Student: The target is Isoform 2 of Dynein light chain roadblock-type 2, and the binder is a 66-residue minibinder.
Target sequence: MTEVEETLKRIQSHKGVIGTMVVNAEGIPIRTTLDNSTTVQYAGLLHQLTMKAKSTVRDIDPQNDLTFLRIRSKKHEIMVAPEPM
Starting binder sequence: MKRRFKQEPVNKDDPLVGDLLSAAREEGLWWIQIRPSEDDDDDDDIIIYVATSNGDEDDTIEVVVD

This is the structural model for those sequences.
């Protein structure tokens, strides 16, 4: 709890950060800097996308695992670091 | 949509990427962050970087959606 909070503060201190979310393995938000409706929407969608990508990576090569997902659009980029297997 | 494969790590020179990876490794849970894109390129493509590891080698797959 304290260590997660300290880590969150460090990550939030990067310049230009719009929002940060910490989510459990079930896709439930634990911590957020964004409003509730945005958090629930983003956490749910990103969790589903990342789980599918992790499954695809393992199906292609069972010894492989997805470690980081980065979605970059014209104006924004979204980064997802899922907990290790 | 096109797929492009690169054998490059996820942008490790970006300290935010390093911090997110470390947070997930050390604290667990899923760490998600949104920031402005710093690329001022006129390209409208959406790029999805998929970083993977098998314990020995790290790879990054770049998927371009135009």
């Amino acid at each position: 709890m304290t260590e997660v909070e300290e880590t969150l503060k460090r990550i939030q201190s990067h310049k230009g950060v719009i929002g940060t979310m910490v989510v459990n393995a079930e896709g439930i938000p634990i911590r957020t800097t964004l409003d509730n409706s945005t958090t629930v929407q983003y956490a749910g969608l990103l969790h589903q996308l990342t789980m599918k990508a992790k499954s695809t990576v393992r199906d292609i090569d069972p010894q492989n695992d997805l470690t980081f997902l980065r979605i970059r659009s014209k104006k924004h980029e979204i980064m997802v670091a899922p907990e290790p297997m | 949509m096109k797929r492009r494969f690169k054998q490059e790590p996820v942008n490790k020179d970006d300290p935010l990427v390093g911090d997110l990876l470390s947070a997930a490794r050390e604290e667990g849970l899923w760490w998600i962050q949104i920031r402005p894109s710093e690329d001022d390129d006129d390209d409208d493509d959406i790029i999805i970087y998929v970083a993977t590891s098998n314990g020995d080698e790290d790879d990054t797959i770049e998927v371009v959606v135009d």
Every structure and every binding effect we discuss is a computer prediction; none has been measured.

Student: Start with p.Glu27Ile, in the binder's first helix. Glu27 touches the target's Glu3 and Thr7, hydrogen-bonds to Thr7, and has its negative charge near that of Glu3. Evaluate p.Glu27Ile: better binder, worse binder, or equivalent?

Tutor: Equivalent, by the prediction, so the starting design remains the running best. Ile27 still touches Glu3 and Thr7 but gives up the hydrogen bond. Losing the repulsion from Glu3 may offset that.

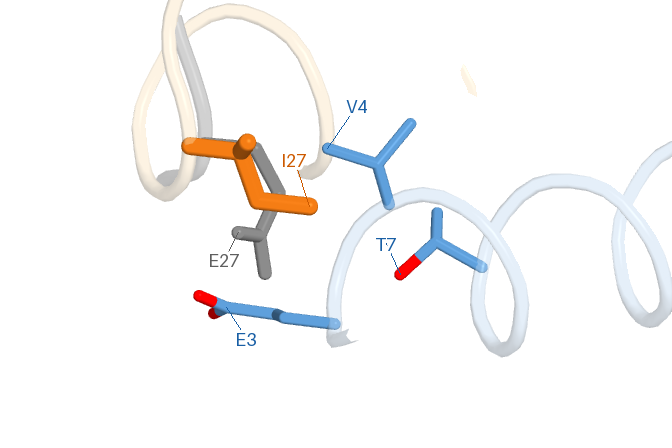
Close-up of p.Glu27Ile, with the old side chain gray, the new one orange, and the target's Glu3, Val4 and Thr7 in blue. Each close-up shows one of several predicted models, with close polar atoms joined by dashes; a bond that most other predictions lack is treated as absent in the text.

Student: Next is a double edit, p.Asp19Tyr/p.Ile34Leu. Asp19, in the helix, hydrogen-bonds to the target's His14. Ile34, in the first strand, touches Ile18, Tyr42 and Ile78, and its backbone pairs with Ile18 and Gly19. Should I expect the pair to leave binding to the target intact, or change it?

Tutor: Leave it intact, as modelled; neither edit is carried forward. Tyr19 still rests against His14, without the hydrogen bond. Leu34 keeps the backbone pairing and its contacts with Ile18 and Tyr42, and trades Ile78 for His76. Leucine is about as large and greasy as isoleucine, which probably helps position 34 tolerate the swap.

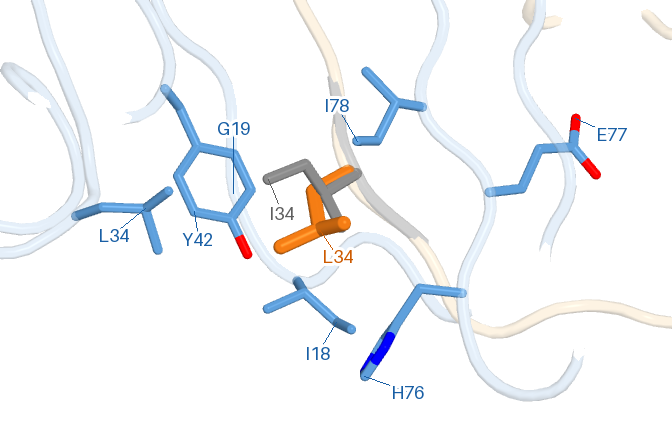
Close-up of p.Ile34Leu, with the target's Ile18, Gly19, Leu34, Tyr42, His76, Glu77 and Ile78.

Student: Now p.Trp30Asp, in the first strand. Trp30 covers a broad patch of the target: Val23, His47, Thr50, Met51, Val80, Pro82 and Glu83. Does p.Trp30Asp strengthen how the binder holds onto the target?

Tutor: No, predicted binding gets weaker, and Trp30 stays. Asp30 keeps the backbone pairing with Val23, and its side chain hydrogen-bonds to the backbone of Glu83, but of the patch it touches only Pro82. A small charged group likely can't replace a large aromatic one on a mostly greasy surface.

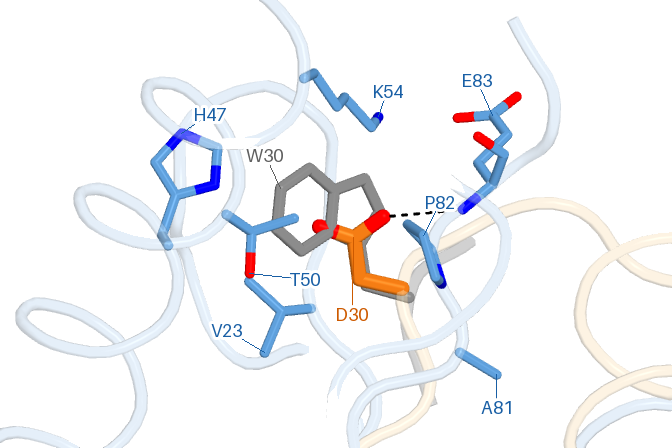
Close-up of p.Trp30Asp, with the target's Val23, His47, Thr50, Lys54, Ala81, Pro82 and Glu83.

Student: Two residues along the same strand, Ile32 sits against the target's Met21, Val23, Leu46 and Val80. Evaluate p.Ile32Ser: better binder, worse binder, or equivalent?

Tutor: Worse binder, and by a large predicted margin, so Ile32 is kept. Ser32 still pairs with Met21 through its backbone, but its side chain reaches only Val80. A small polar group probably leaves this greasy pocket poorly filled.

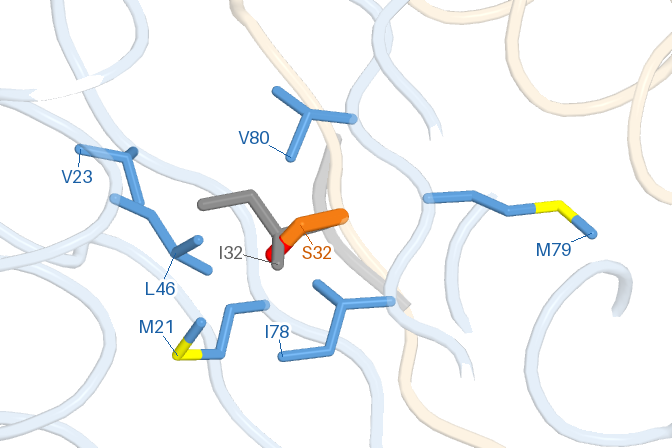
Close-up of p.Ile32Ser, with the target's Met21, Val23, Leu46, Ile78, Met79 and Val80.

Student: Back in the helix, Ala24 lies against the target's Ala81. Should I expect p.Ala24Trp to leave binding to the target intact, or change it?

Tutor: Change it, for the worse, and the predicted drop is large. The running best keeps Ala24. The model gives no dependable placement for the variant, so there are no new contacts to read. Tryptophan's bulk is the likely problem where alanine sits close to the target.

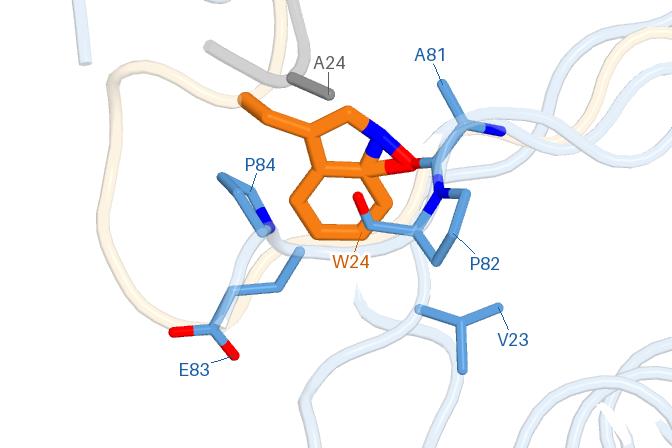
Close-up of p.Ala24Trp, with the target's Val23, Ala81, Pro82, Glu83 and Pro84.

Student: Then p.Arg35Tyr, in the first strand. Arg35 forms a salt bridge with the target's Glu77 and touches Met79, though the positive charge of Arg70 is close. Does p.Arg35Tyr strengthen how the binder holds onto the target?

Tutor: No, binding is expected to get weaker, so Arg35 stays. Tyr35 still touches Glu77 and Met79 and hydrogen-bonds to Glu77, but it has no positive charge to pair with that glutamate. That loss is a plausible reason. Elsewhere, Leu29 of the binder also loses its backbone hydrogen bonds to Glu83.

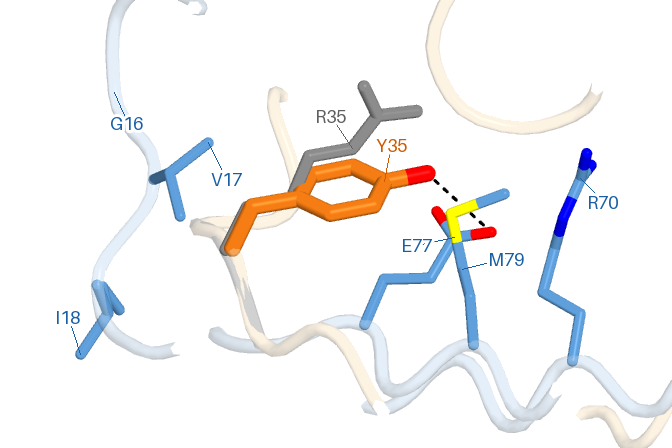
Close-up of p.Arg35Tyr, with the target's Gly16, Val17, Ile18, Arg70, Glu77 and Met79.

Student: Another double, p.Ala23Arg/p.Tyr49Arg. Ala23, in the helix, makes only slight contact with the target's Thr7 and Ile11. Tyr49, in the second strand, lies against Arg70 and Arg72 and hydrogen-bonds to Arg72. Evaluate the pair: better binder, worse binder, or equivalent?

Tutor: Worse binder, far worse in the prediction, and both edits are dropped. No reliable pose comes with it, so any new contacts are unknown. Arg49 would bring positive charge towards two target arginines, a likely source of repulsion, but the pair doesn't show how much each edit costs.

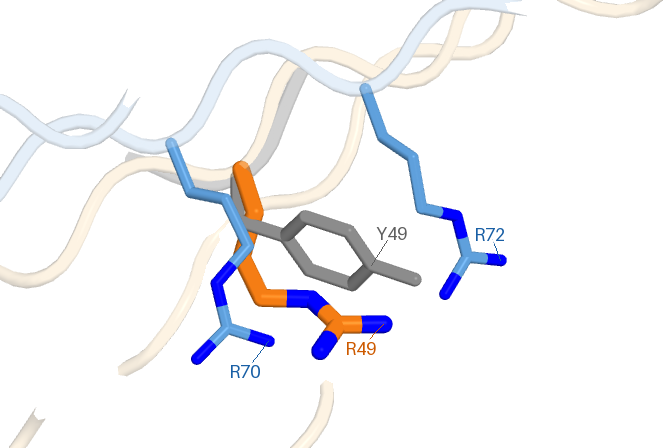
Close-up of p.Tyr49Arg, with the target's Arg70 and Arg72.

Student: What about p.Val17Leu/p.Glu27Ala, both in the helix? Val17 touches the target's Phe68, and Glu27 has the Thr7 hydrogen bond we met earlier. Should I expect the pair to leave binding to the target intact, or change it?

Tutor: Change it, for the worse, with a large predicted loss. Val17 and Glu27 both stay. Again the model can't settle on a pose, and the contacts don't explain the result. Position 27 accepted isoleucine, but that doesn't tell us how alanine would do there alone, so the blame can't be assigned.

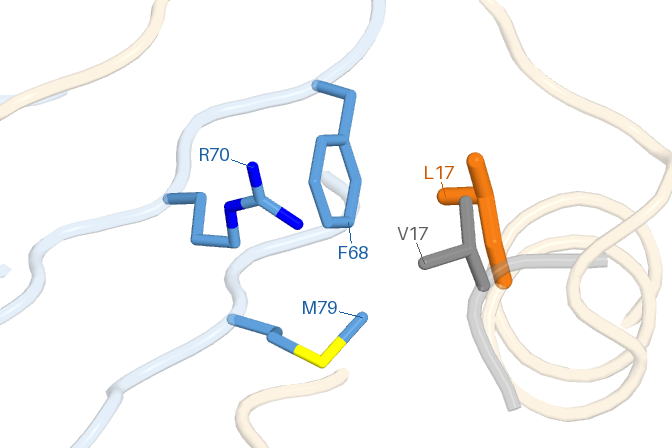
Close-up of p.Val17Leu, with the target's Phe68, Arg70 and Met79.

Student: Position 24 again, this time with a charge. Ala24 still sits against the target's Ala81. Does p.Ala24Glu strengthen how the binder holds onto the target?

Tutor: No, predicted binding gets much weaker, and Ala24 remains. Glu24 loses the contact with Ala81 and ends up near Glu3 of the target. Two negative charges close together likely repel. Leu29's backbone hydrogen bonds to Glu83 vanish as well.

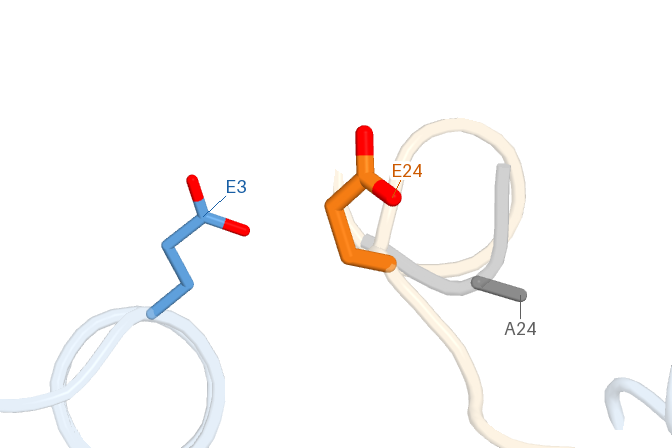
Close-up of p.Ala24Glu, with the old binder laid onto the new pose and the target's Glu3 shown.

Student: Now p.Leu16Tyr/p.Trp30His. Leu16, in the helix, touches the target's His14 and Met79, and Trp30 covers the broad patch from before. Evaluate the pair: better binder, worse binder, or equivalent?

Tutor: Worse binder, according to the prediction; neither edit is kept. Tyr16 touches the same two residues as Leu16. His30 holds on to Val23, Pro82 and Glu83, and its side chain hydrogen-bonds to the backbone of Glu83, but it no longer reaches His47, Thr50, Met51 or Val80. Histidine's smaller size may matter, though the edits aren't tested apart.

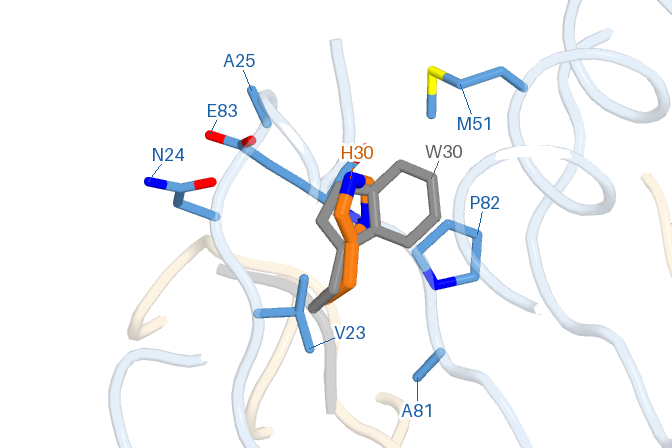
Close-up of p.Trp30His, with the target's Val23, Asn24, Ala25, Met51, Ala81, Pro82 and Glu83.

Student: Ile34 now gets an edit of its own, p.Ile34Val. The isoleucine touches the target's Ile18, Tyr42 and Ile78. Should I expect p.Ile34Val to leave binding to the target intact, or change it?

Tutor: Leave it intact, as computed, so isoleucine stays in the running best. Val34 keeps all three contacts and the backbone pairing, and also meets His76. It is slightly smaller but just as greasy, which probably suffices here.

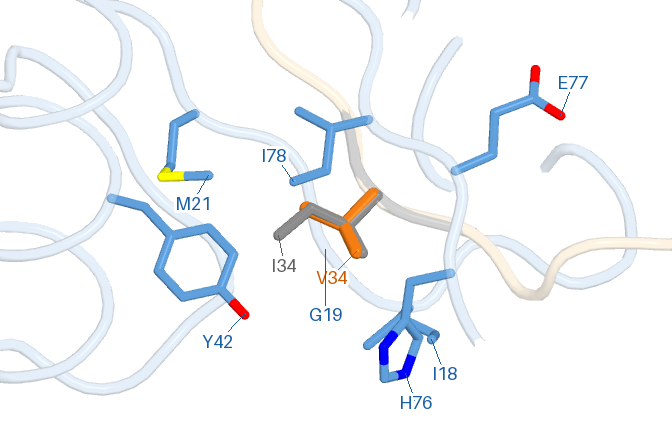
Close-up of p.Ile34Val, with the target's Ile18, Gly19, Met21, Tyr42, His76, Glu77 and Ile78.

Student: And a polar side chain against those same residues? Does p.Ile34Asn strengthen how the binder holds onto the target?

Tutor: No, binding is predicted to get far weaker, and Ile34 is retained. The variant has no trustworthy pose, so its contacts can't be described. Asparagine's polarity is the likely trouble, since leucine and valine were both tolerated here.

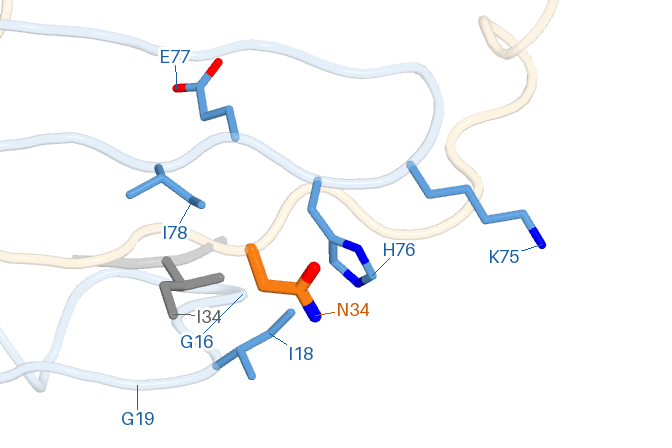
Close-up of p.Ile34Asn, with the variant laid onto the earlier design's pose and the target's Gly16, Ile18, Gly19, Lys75, His76, Glu77 and Ile78.

Student: Next, p.Gln33Ser/p.Asp39Ser. Gln33, in the first strand, touches the target's Val17, and its side chain hydrogen-bonds to Thr20 and to the backbone of Ile11. Asp39, in the loop after that strand, forms a salt bridge with Arg72. Evaluate the pair: better binder, worse binder, or equivalent?

Tutor: Better binder, by the prediction. Both serines are carried forward. Ser33 keeps the hydrogen bond to Thr20 and makes a new one to the backbone of Gly19, while Ser39 has no steady contact. Serine is short but still polar, which may suit position 33. The lost salt bridge gives no obvious reason for a gain, and the pair doesn't show which edit helps.

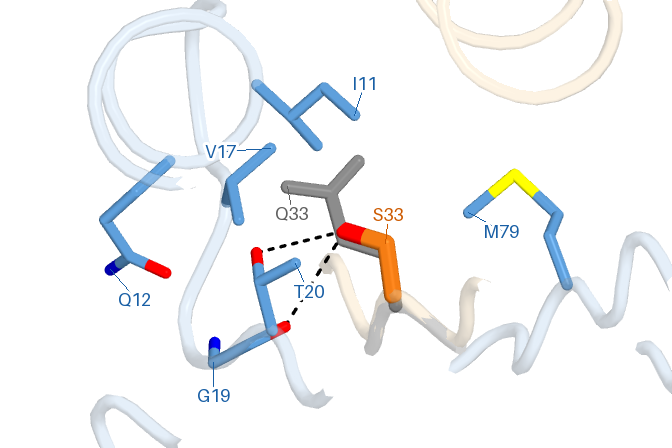
Close-up of p.Gln33Ser, with the target's Ile11, Gln12, Val17, Gly19, Thr20 and Met79.

Student: From that new running best, take p.Ile46Val, at the start of the second strand. Ile46 touches the target's Ser73. Should I expect p.Ile46Val to leave binding to the target intact, or change it?

Tutor: Leave it intact, the model says; Ile46 stays. Val46 touches Ser73 just as isoleucine does, and the two side chains are similar in size and greasiness.

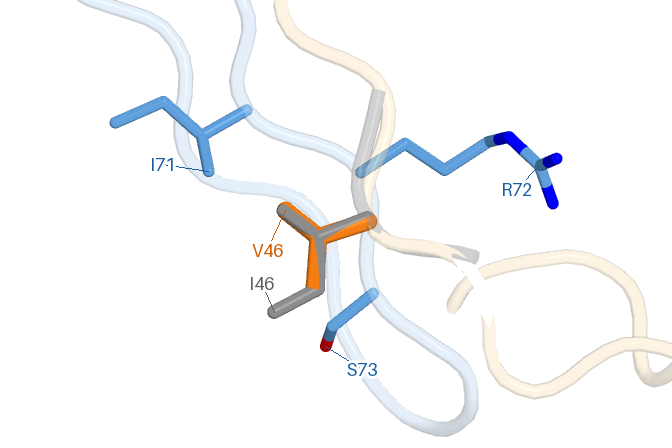
Close-up of p.Ile46Val, with the target's Ile71, Arg72 and Ser73.

Student: Farther along that strand, Ala51 touches the target's Phe68, and its backbone hydrogen-bonds to Thr67 and Phe68. Does p.Ala51Ser strengthen how the binder holds onto the target?

Tutor: Yes, it strengthens predicted binding, and Ser51 joins Ser33 and Ser39 in the running best. Ser51 makes the same contacts as Ala51, so they don't explain the gain. They show only that the small added polar group fits without disturbing the pairing.

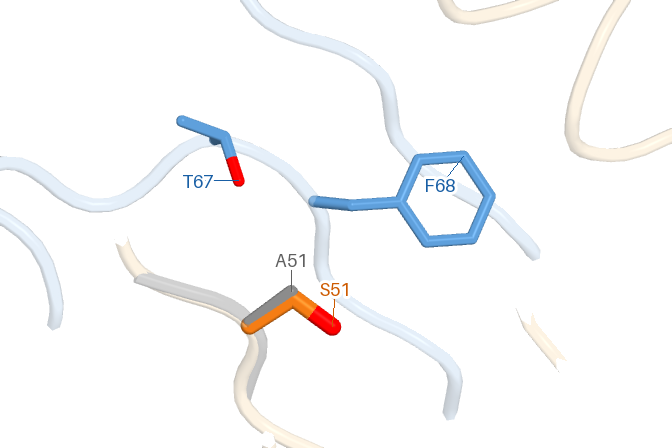
Close-up of p.Ala51Ser, with the target's Thr67 and Phe68.

Student: Return to position 46 with a charged residue. In the current model, Ile46 makes only light contact with the target's Ile71, Arg72 and Ser73. Evaluate p.Ile46Arg: better binder, worse binder, or equivalent?

Tutor: Worse binder, in the prediction, so isoleucine holds its place. Arg46 keeps just a slight contact with Arg72. Both are positively charged, so repulsion is a reasonable guess.

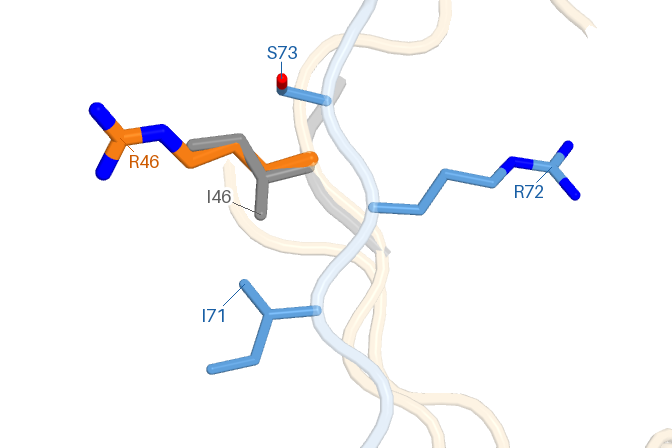
Close-up of p.Ile46Arg, with the target's Ile71, Arg72 and Ser73.

Student: Suppose two of the accepted serines are reversed together, p.Ser33Gln/p.Ser51Ala, leaving Ser39. Ser33 hydrogen-bonds to Thr20 and the backbone of Gly19 in the target, and Ser51 touches Phe68. Should I expect the pair to leave binding to the target intact, or change it?

Tutor: Change it, for the worse, by a large predicted margin. Both serines stay. Gln33 regains Val17 and the backbone of Ile11 but loses the hydrogen bonds to Thr20 and Gly19, which may be part of the cost. Ala51 keeps the contacts Ser51 had. The two reversals come together, so their shares remain unknown.

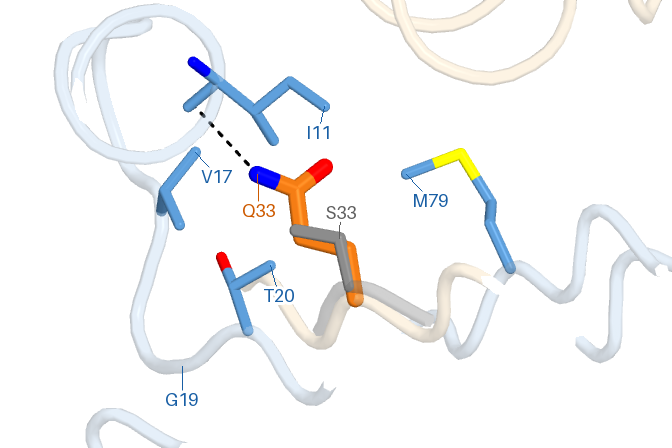
Close-up of p.Ser33Gln, with the target's Ile11, Val17, Gly19, Thr20 and Met79.

Student: Consider p.Glu26Gln/p.Trp31Ala. Glu26, in the helix, has no steady contact. Trp31, in the first strand, covers the target's Val4, Thr7, Leu8, Ile11 and Val22. Does the pair strengthen how the binder holds onto the target?

Tutor: No, binding is predicted to weaken, and neither edit is adopted. Gln26 comes only lightly near Thr7 and Arg10. Ala31 keeps its backbone pairing with Ala81, but its side chain touches none of the five residues tryptophan covered. That lost greasy contact is a likely cause, though the edits aren't separated.

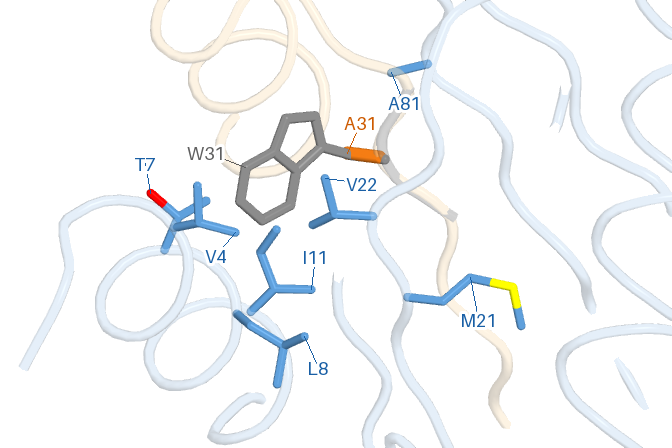
Close-up of p.Trp31Ala, with the target's Val4, Thr7, Leu8, Ile11, Met21, Val22 and Ala81.

Student: Which design comes out on top, then?

Tutor: The one carrying p.Gln33Ser/p.Asp39Ser/p.Ala51Ser, which is predicted to bind better than the starting design.
Final binder sequence: MKRRFKQEPVNKDDPLVGDLLSAAREEGLWWISIRPSESDDDDDDIIIYVSTSNGDEDDTIEVVVD

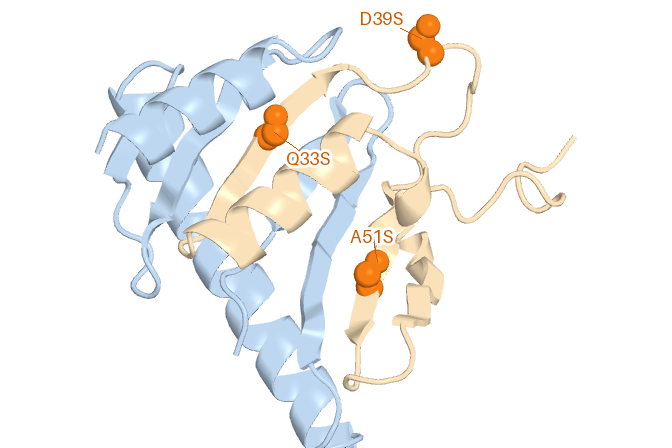
The whole final complex, with the target pale blue, the binder pale orange, and the side chains that differ from the start shown as orange spheres.

Student: So what does this target want from a binder?

Tutor: The predictions favor a first strand that pairs with the target's backbone and presents greasy side chains. Position 32 wants a residue that fills its pocket, as isoleucine does and serine does not. Position 34 accepts isoleucine or valine, and leucine in a pair, but not asparagine. Position 30 favors tryptophan: aspartate alone weakens binding, and histidine does so in a pair. Tryptophan also looks valuable at 31, with the doubt that its only test included a second edit.

Between those, position 35 favors arginine, which can pair with Glu77. Position 33 seems to suit a short polar serine, though it was only ever changed alongside another residue. In the second strand, serine at 51 is favored over alanine, for reasons the contacts don't reveal. Position 46 takes isoleucine or valine but not arginine, and arginine at 49 is suspect too, since Arg70 and Arg72 are nearby.

On the helix, position 24 should stay small and uncharged, because both tryptophan and glutamate are predicted to be very costly. Position 27 is more forgiving, at least of isoleucine. So avoid bulk or negative charge at 24, polar replacements at 32 and 34, and added positive charge facing the target's arginines.